Designing a minibinder against MED11

The target is mammalian Mediator of RNA polymerase II transcription subunit 11 (MED11), part of the Mediator complex that helps regulate transcription. The site is a long, mostly helical surface of nonpolar side chains interspersed with charged ones. A 92-residue minibinder lies along it with two helices.

Target sequence: MATYSLANERLRALEDIEREIGAILQNAGTVILELSKEKTNERLLDRQAAAFTASVQHVEAELSAQIRYLTQVATGQPHEGSSYSSRKDCQMALKRVDYARLKLSDVARTCEQMLEN

Starting binder, the first baseline: MSKKEKKKKKKKKSNKKKIKRLKKLIEPAAKALERTDKRIEDVKKLIEKAKGDEELLELLKEDLDLFKFLREILQDIFDVFFDIAEKIKKKI

Predicted structure:
Amino acid sequence: MATYSLANERLRALEDIEREIGAILQNAGTVILELSKEKTNERLLDRQAAAFTASVQHVEAELSAQIRYLTQVATGQPHEGSSYSSRKDCQMALKRVDYARLKLSDVARTCEQMLEN
Amino acid sequence: MSKKEKKKKKKKKSNKKKIKRLKKLIEPAAKALERTDKRIEDVKKLIEKAKGDEELLELLKEDLDLFKFLREILQDIFDVFFDIAEKIKKKI
């Protein structure tokens, strides 16, 4: 009973981490698009740079917290089904982040083409 | 100073500002890459200690995969920012 509750908490944390990684990519794309402009919104760029740093630090902290939690679990009790289910959900979320990676690459290519003028 | 010379000087000053702002993103990305590499090594050591506990091992491998993925994303972002900054520098 308690093991099912802990598995759900971990799954939710991993989903939040993956969502935030996607947000980091979107943030980077936003910065690149703004930099491609002749006149840039400096306030937006400063806000986006701070958000980038904060999100990266937050993801690192959340992943580290998951590791510390796992190392502090003293028992070897198996979580039948929960590891398998968590892995499938991570793979689906990683596919969504892959789309964001392709978008970032496209935005970067557009920015480089604009800079050639 | 002609109109053409004023426009060129204004664009060069704008490009210098863009490089400075990109540096503010490149430096944190590089530091995050270093920290992420250390975390990956830490998790690999924990995986070695977890032999014999198959469920803990699988959970640690999930976390290792996420750290490796974070590293890939940070490397991609760093490379994009660095390449754009270098391209702007060549125009100055």

All structures and outcomes here come from prediction, with nothing measured at the bench. Each step makes replacements in the binder and is compared with the baseline, the best design up to that point.

1. A29S and L74F alter residues resting on target F52 and V56, respectively. The variant ranks level with the baseline and is set aside. Serine only grazes F52, while phenylalanine keeps the V56 contact without finding another partner.

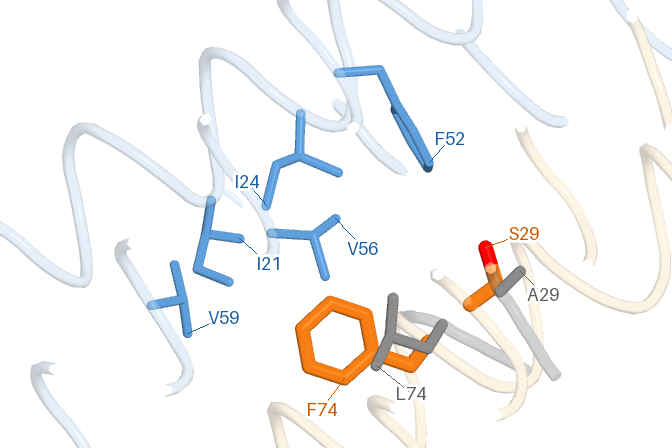
L74F and A29S near target F52 and V56, with old side chains in gray, new ones in orange and target residues in blue. Dashes in these pictures mark polar contacts in a single prediction; a bond that most other predictions lack is treated as absent in the text.

2. L46T shortens a leucine lying against target T71, and D53S changes a loop residue with no lasting target contact. The rank holds, and so does the baseline. Threonine scarcely reaches T71 and serine stays free, suggesting that neither position carries much of the interface.

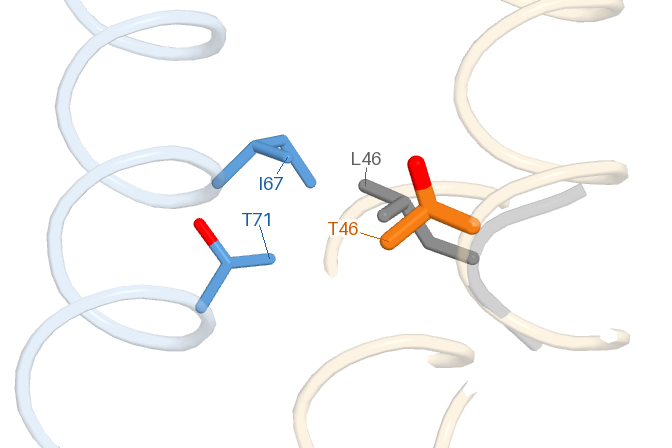
L46T beside target I67 and T71.

3. I73K replaces an isoleucine nestled against target I21, L25 and R101. K91R replaces a lysine that touches target L115 and E116 and hydrogen-bonds to the L115 backbone. The pair ranks far lower and is dropped. No reliable bound arrangement emerges, so there are no new contacts to read. Burying a lysine among nonpolar residues and beside an arginine is the likelier cause, though the replacements are not separated.

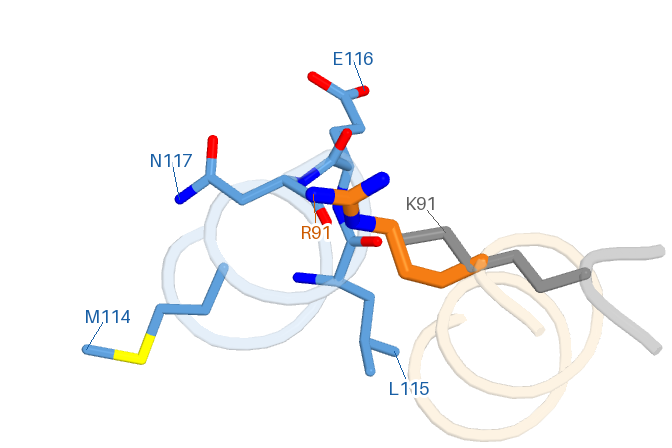
K91R, overlaid on the baseline's pose, near target L115, E116 and N117.

4. R21Y removes an arginine that touches target L45 and forms salt bridges with E42 and D46, while I84F enlarges a residue against target I32 and C111. The ranking is essentially unchanged, and neither is kept. Tyrosine lies on E42 and L45, and phenylalanine adds L115, so extra packing may offset the lost bridges.

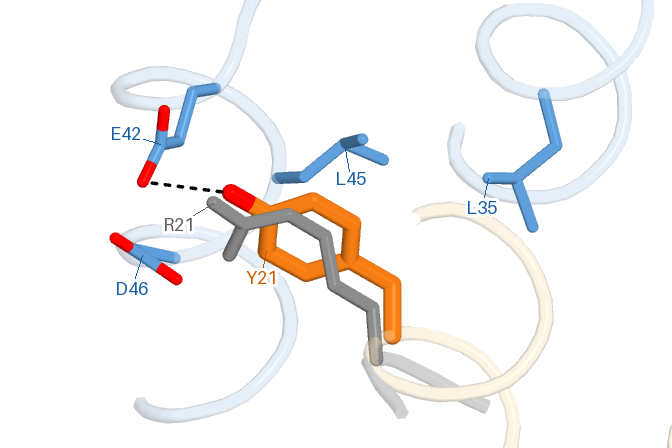
R21Y among target L35, E42, L45 and D46.

5. R21T replaces the same bridging arginine, and V80I extends a valine touching target I32 and A108. This design ranks higher and becomes the baseline. Threonine retains only L45, while isoleucine keeps both partners and gains target L104. Better filling of that nonpolar patch is a plausible reason, although either replacement could contribute. The arginine's salt bridges appear dispensable.

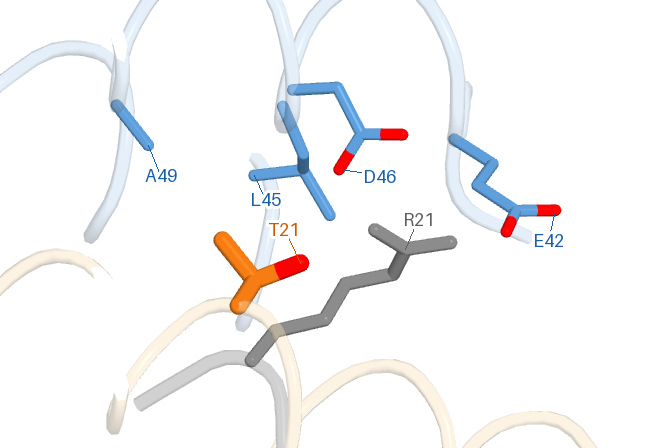
R21T with target E42, L45, D46 and A49.

6. K17D reverses the charge of a lysine paired with target E42. The rank barely moves, so the lysine stays. Aspartate makes no steady contact, which suggests that this salt bridge also adds little.

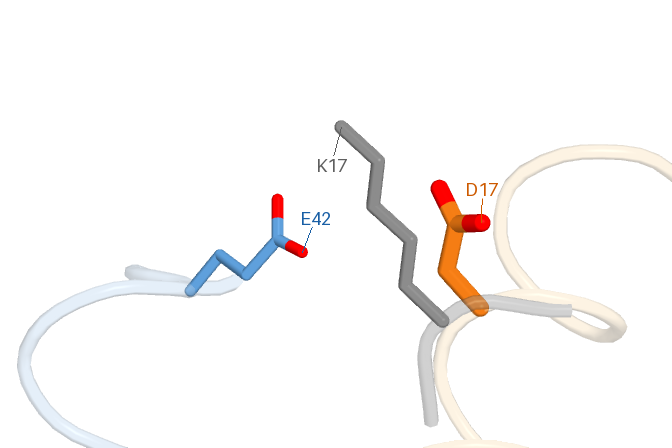
K17D near target E42.

7. F69L exchanges an aromatic ring that contacts target I21, L94, V97 and R101 for a smaller side chain. It ranks higher and is carried forward. Leucine touches just I21 and V97 in this model, so the contacts alone do not explain the gain. It may fit the space more comfortably.

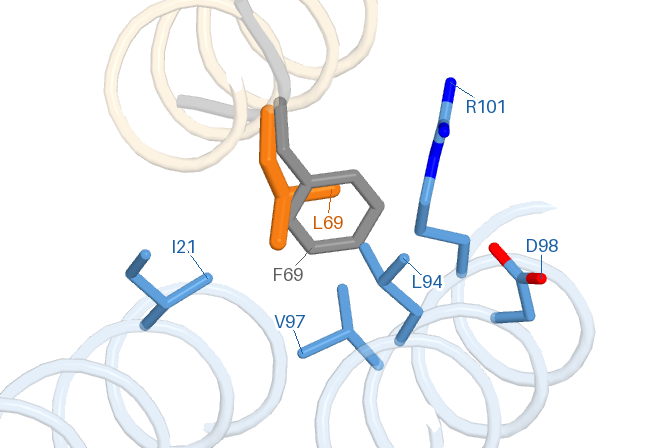
F69L amid target I21, L94, V97, D98 and R101.

8. E58Q neutralizes a glutamate that brushes target S83, and I84L reshapes a residue against target I32, C111 and E112. The result is a near tie, and the baseline stands. Glutamine remains marginal, and leucine loses I32 but holds the other two. Position 84 seems to accept several nonpolar shapes.

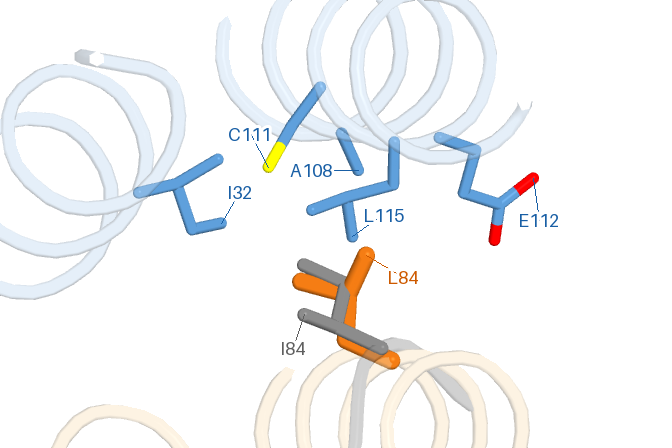
I84L with target I32, A108, C111, E112 and L115.

9. K11V replaces a lysine that only just reaches target N117. It ranks alongside the baseline and is not adopted. Valine has no steady partner, consistent with a position at the fringe of the interface.

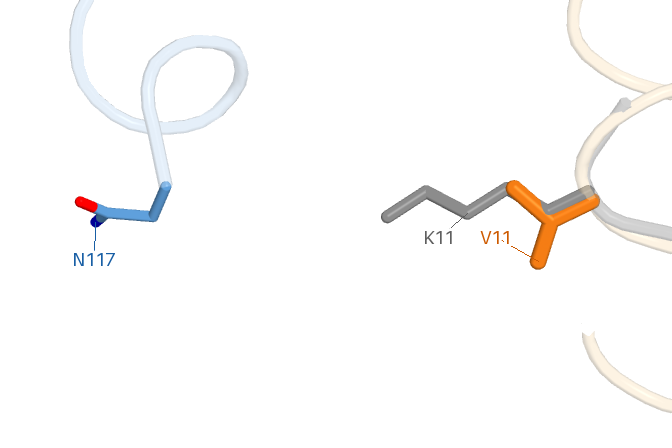
K11V near target N117.

10. V43Y and L70F put rings in place of side chains touching target I67 and V59, respectively. With no appreciable change in rank, both are left behind. Tyrosine keeps I67 and hydrogen-bonds to the target's L63 backbone, and phenylalanine spreads across target I21, V56, V59, E60 and L63. Binder D63 and L69 each lose a contact, perhaps cancelling the benefit.

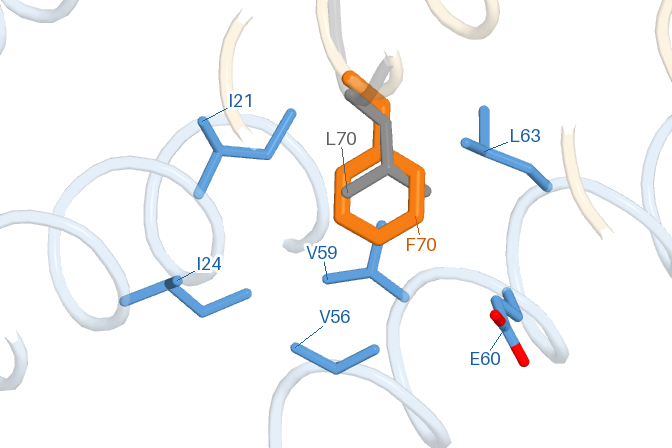
L70F among target I21, I24, V56, V59, E60 and L63.

11. L46T again shortens the leucine on target T71, now alongside L69E, which puts an acid in place of the leucine against target I21 and V97. The variant ranks lower and is discarded. Threonine touches and hydrogen-bonds to T71, while glutamate keeps V97, loses I21 and sits near the like charge of target D98. Since L46T was tolerated in step 2, the acid in a largely nonpolar pocket is the probable cause.

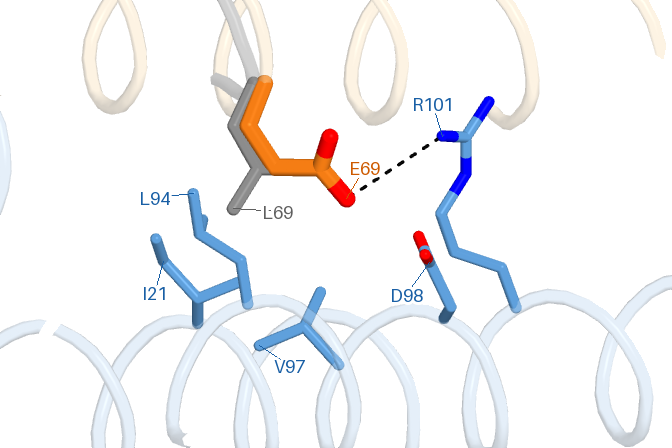
L69E with target I21, L94, V97, D98 and R101.

12. I73V trims the residue against target I21, I24, L25 and R101, and D76E lengthens an acid that forms a salt bridge with R101. Together they rank higher, and both enter the baseline. Valine gives up only I24, and glutamate preserves the bridge. Elsewhere, binder E62 gains a hydrogen bond to target S86, and it and binder L66 now touch target C90. The helix may settle more favorably, but the credit cannot be divided.

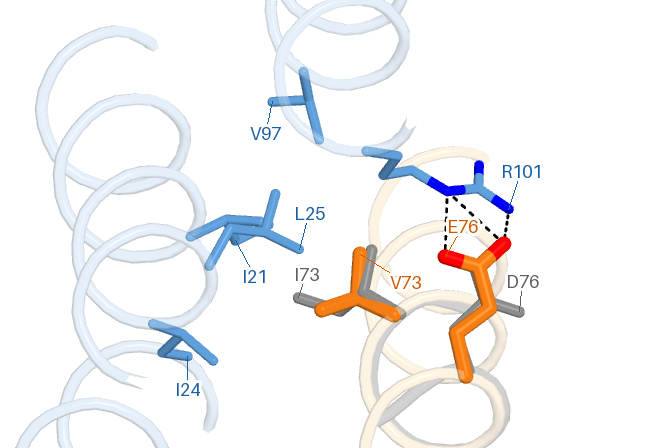
I73V and D76E near target I21, I24, L25, V97 and R101.

13. E62W and D63Y remove two acids that both form salt bridges with target R10, with E62 also engaging target S86, R87 and C90. The design ranks lower, so the acids remain. Tryptophan lies against target L14, S86 and C90. Tyrosine meets target L14, Q66 and L70 and hydrogen-bonds to Q66. This packing apparently cannot make up for depriving R10 of both acidic partners.

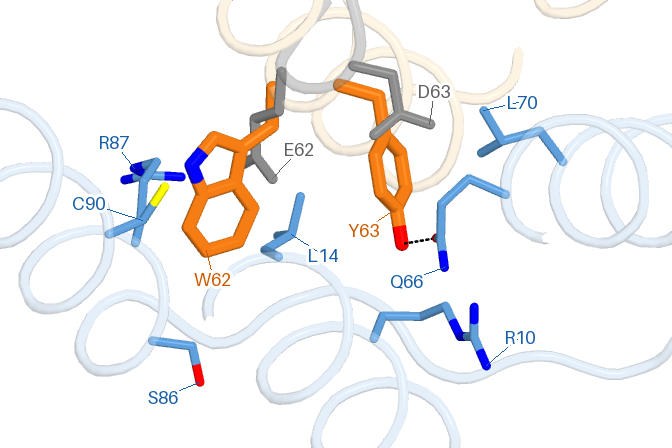
E62W and D63Y around target R10, L14, Q66, S86 and C90.

14. F67I replaces a ring resting on target L63 and I67. Its rank is much the same, and the baseline is retained. Isoleucine keeps only L63, so the ring's extra reach seems unnecessary.

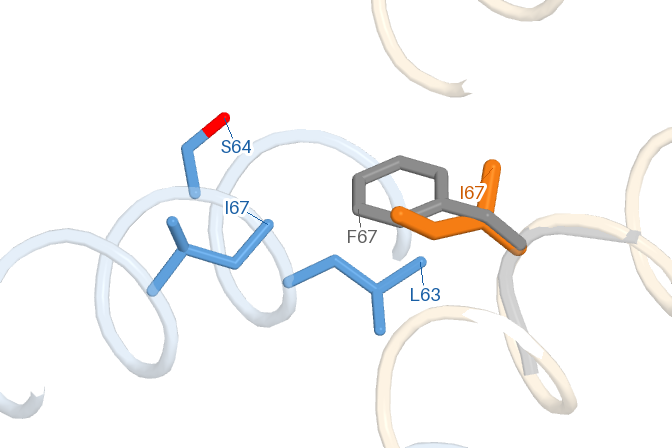
F67I beside target L63, S64 and I67.

15. R35K changes an arginine that forms a salt bridge with target E60, and I80Y enlarges the residue against target I32, L104 and A108. The pair ranks about even and goes no further. Lysine touches E60 without the bridge. Tyrosine loses I32 but contacts and hydrogen-bonds to target S105, while binder E62 loses several contacts. Gains and losses may balance.

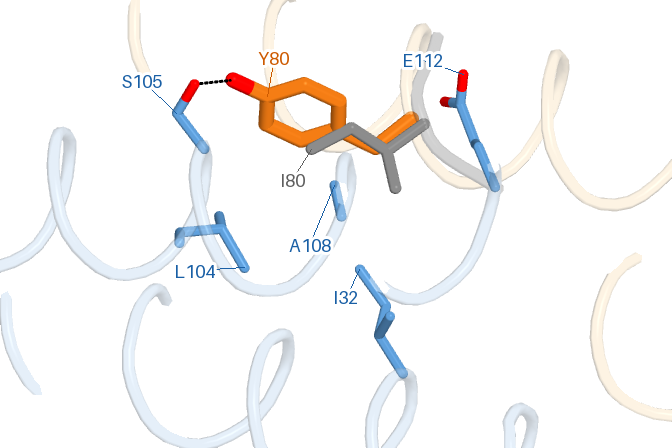
I80Y with target I32, L104, S105, A108 and E112.

16. L60I reshapes a leucine on target L70, and E76K reverses the charge of an acid paired with target R101. This variant ranks lower and is not kept. Isoleucine preserves its contact, while lysine hydrogen-bonds to target S105 and lies against R101. Trading a salt bridge for adjacent positive charges is the likely cost, though L60I is not tested alone.

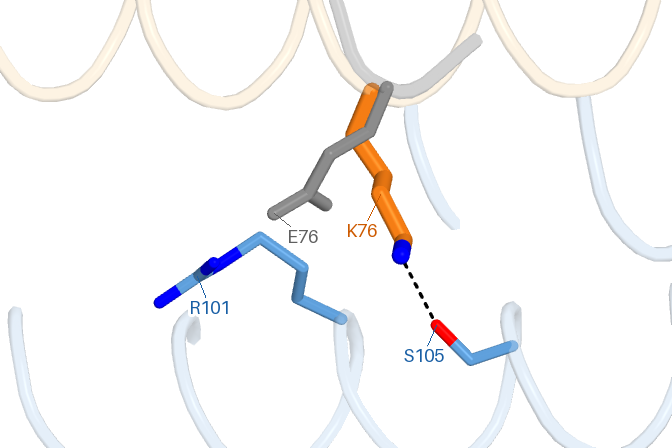
E76K near target R101 and S105.

The best design is the one from step 12, carrying R21T, F69L, I73V, D76E and V80I. It ranks far higher than the start, and its interface is predicted with confidence.

Final binder: MSKKEKKKKKKKKSNKKKIKTLKKLIEPAAKALERTDKRIEDVKKLIEKAKGDEELLELLKEDLDLFKLLREVLQEIFDIFFDIAEKIKKKI

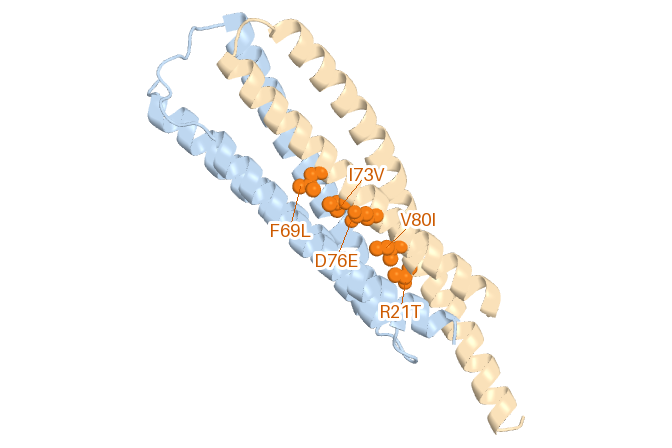
The final complex, with the target in pale blue, the binder in pale orange and the changed side chains as orange spheres.

The predictions favor a continuous nonpolar face on the binder's second helix, with modest aliphatic side chains at its center. That means leucine at 69 against target L94 and V97, valine at 73 against target I21 and L25, and isoleucine at 80 against target I32, L104 and A108. Binder L25, I77 and F81, never varied, cover the target's patch around A28, V31 and F52. Binder positions 67, 70, 74 and 84 tolerate other nonpolar shapes without an evident gain.

The models also favor acids facing two target arginines: binder E62 and D63 at R10, and binder E76, alongside the untested E72, at R101. Salt bridges from binder positions 17, 21 and 35 seem to matter less. Judging from paired replacements, the things to avoid are charge at 69 or 73, a positive residue at 76, and exchanging both acids at 62 and 63 for aromatics. More contacts alone are no guarantee of stronger predicted binding.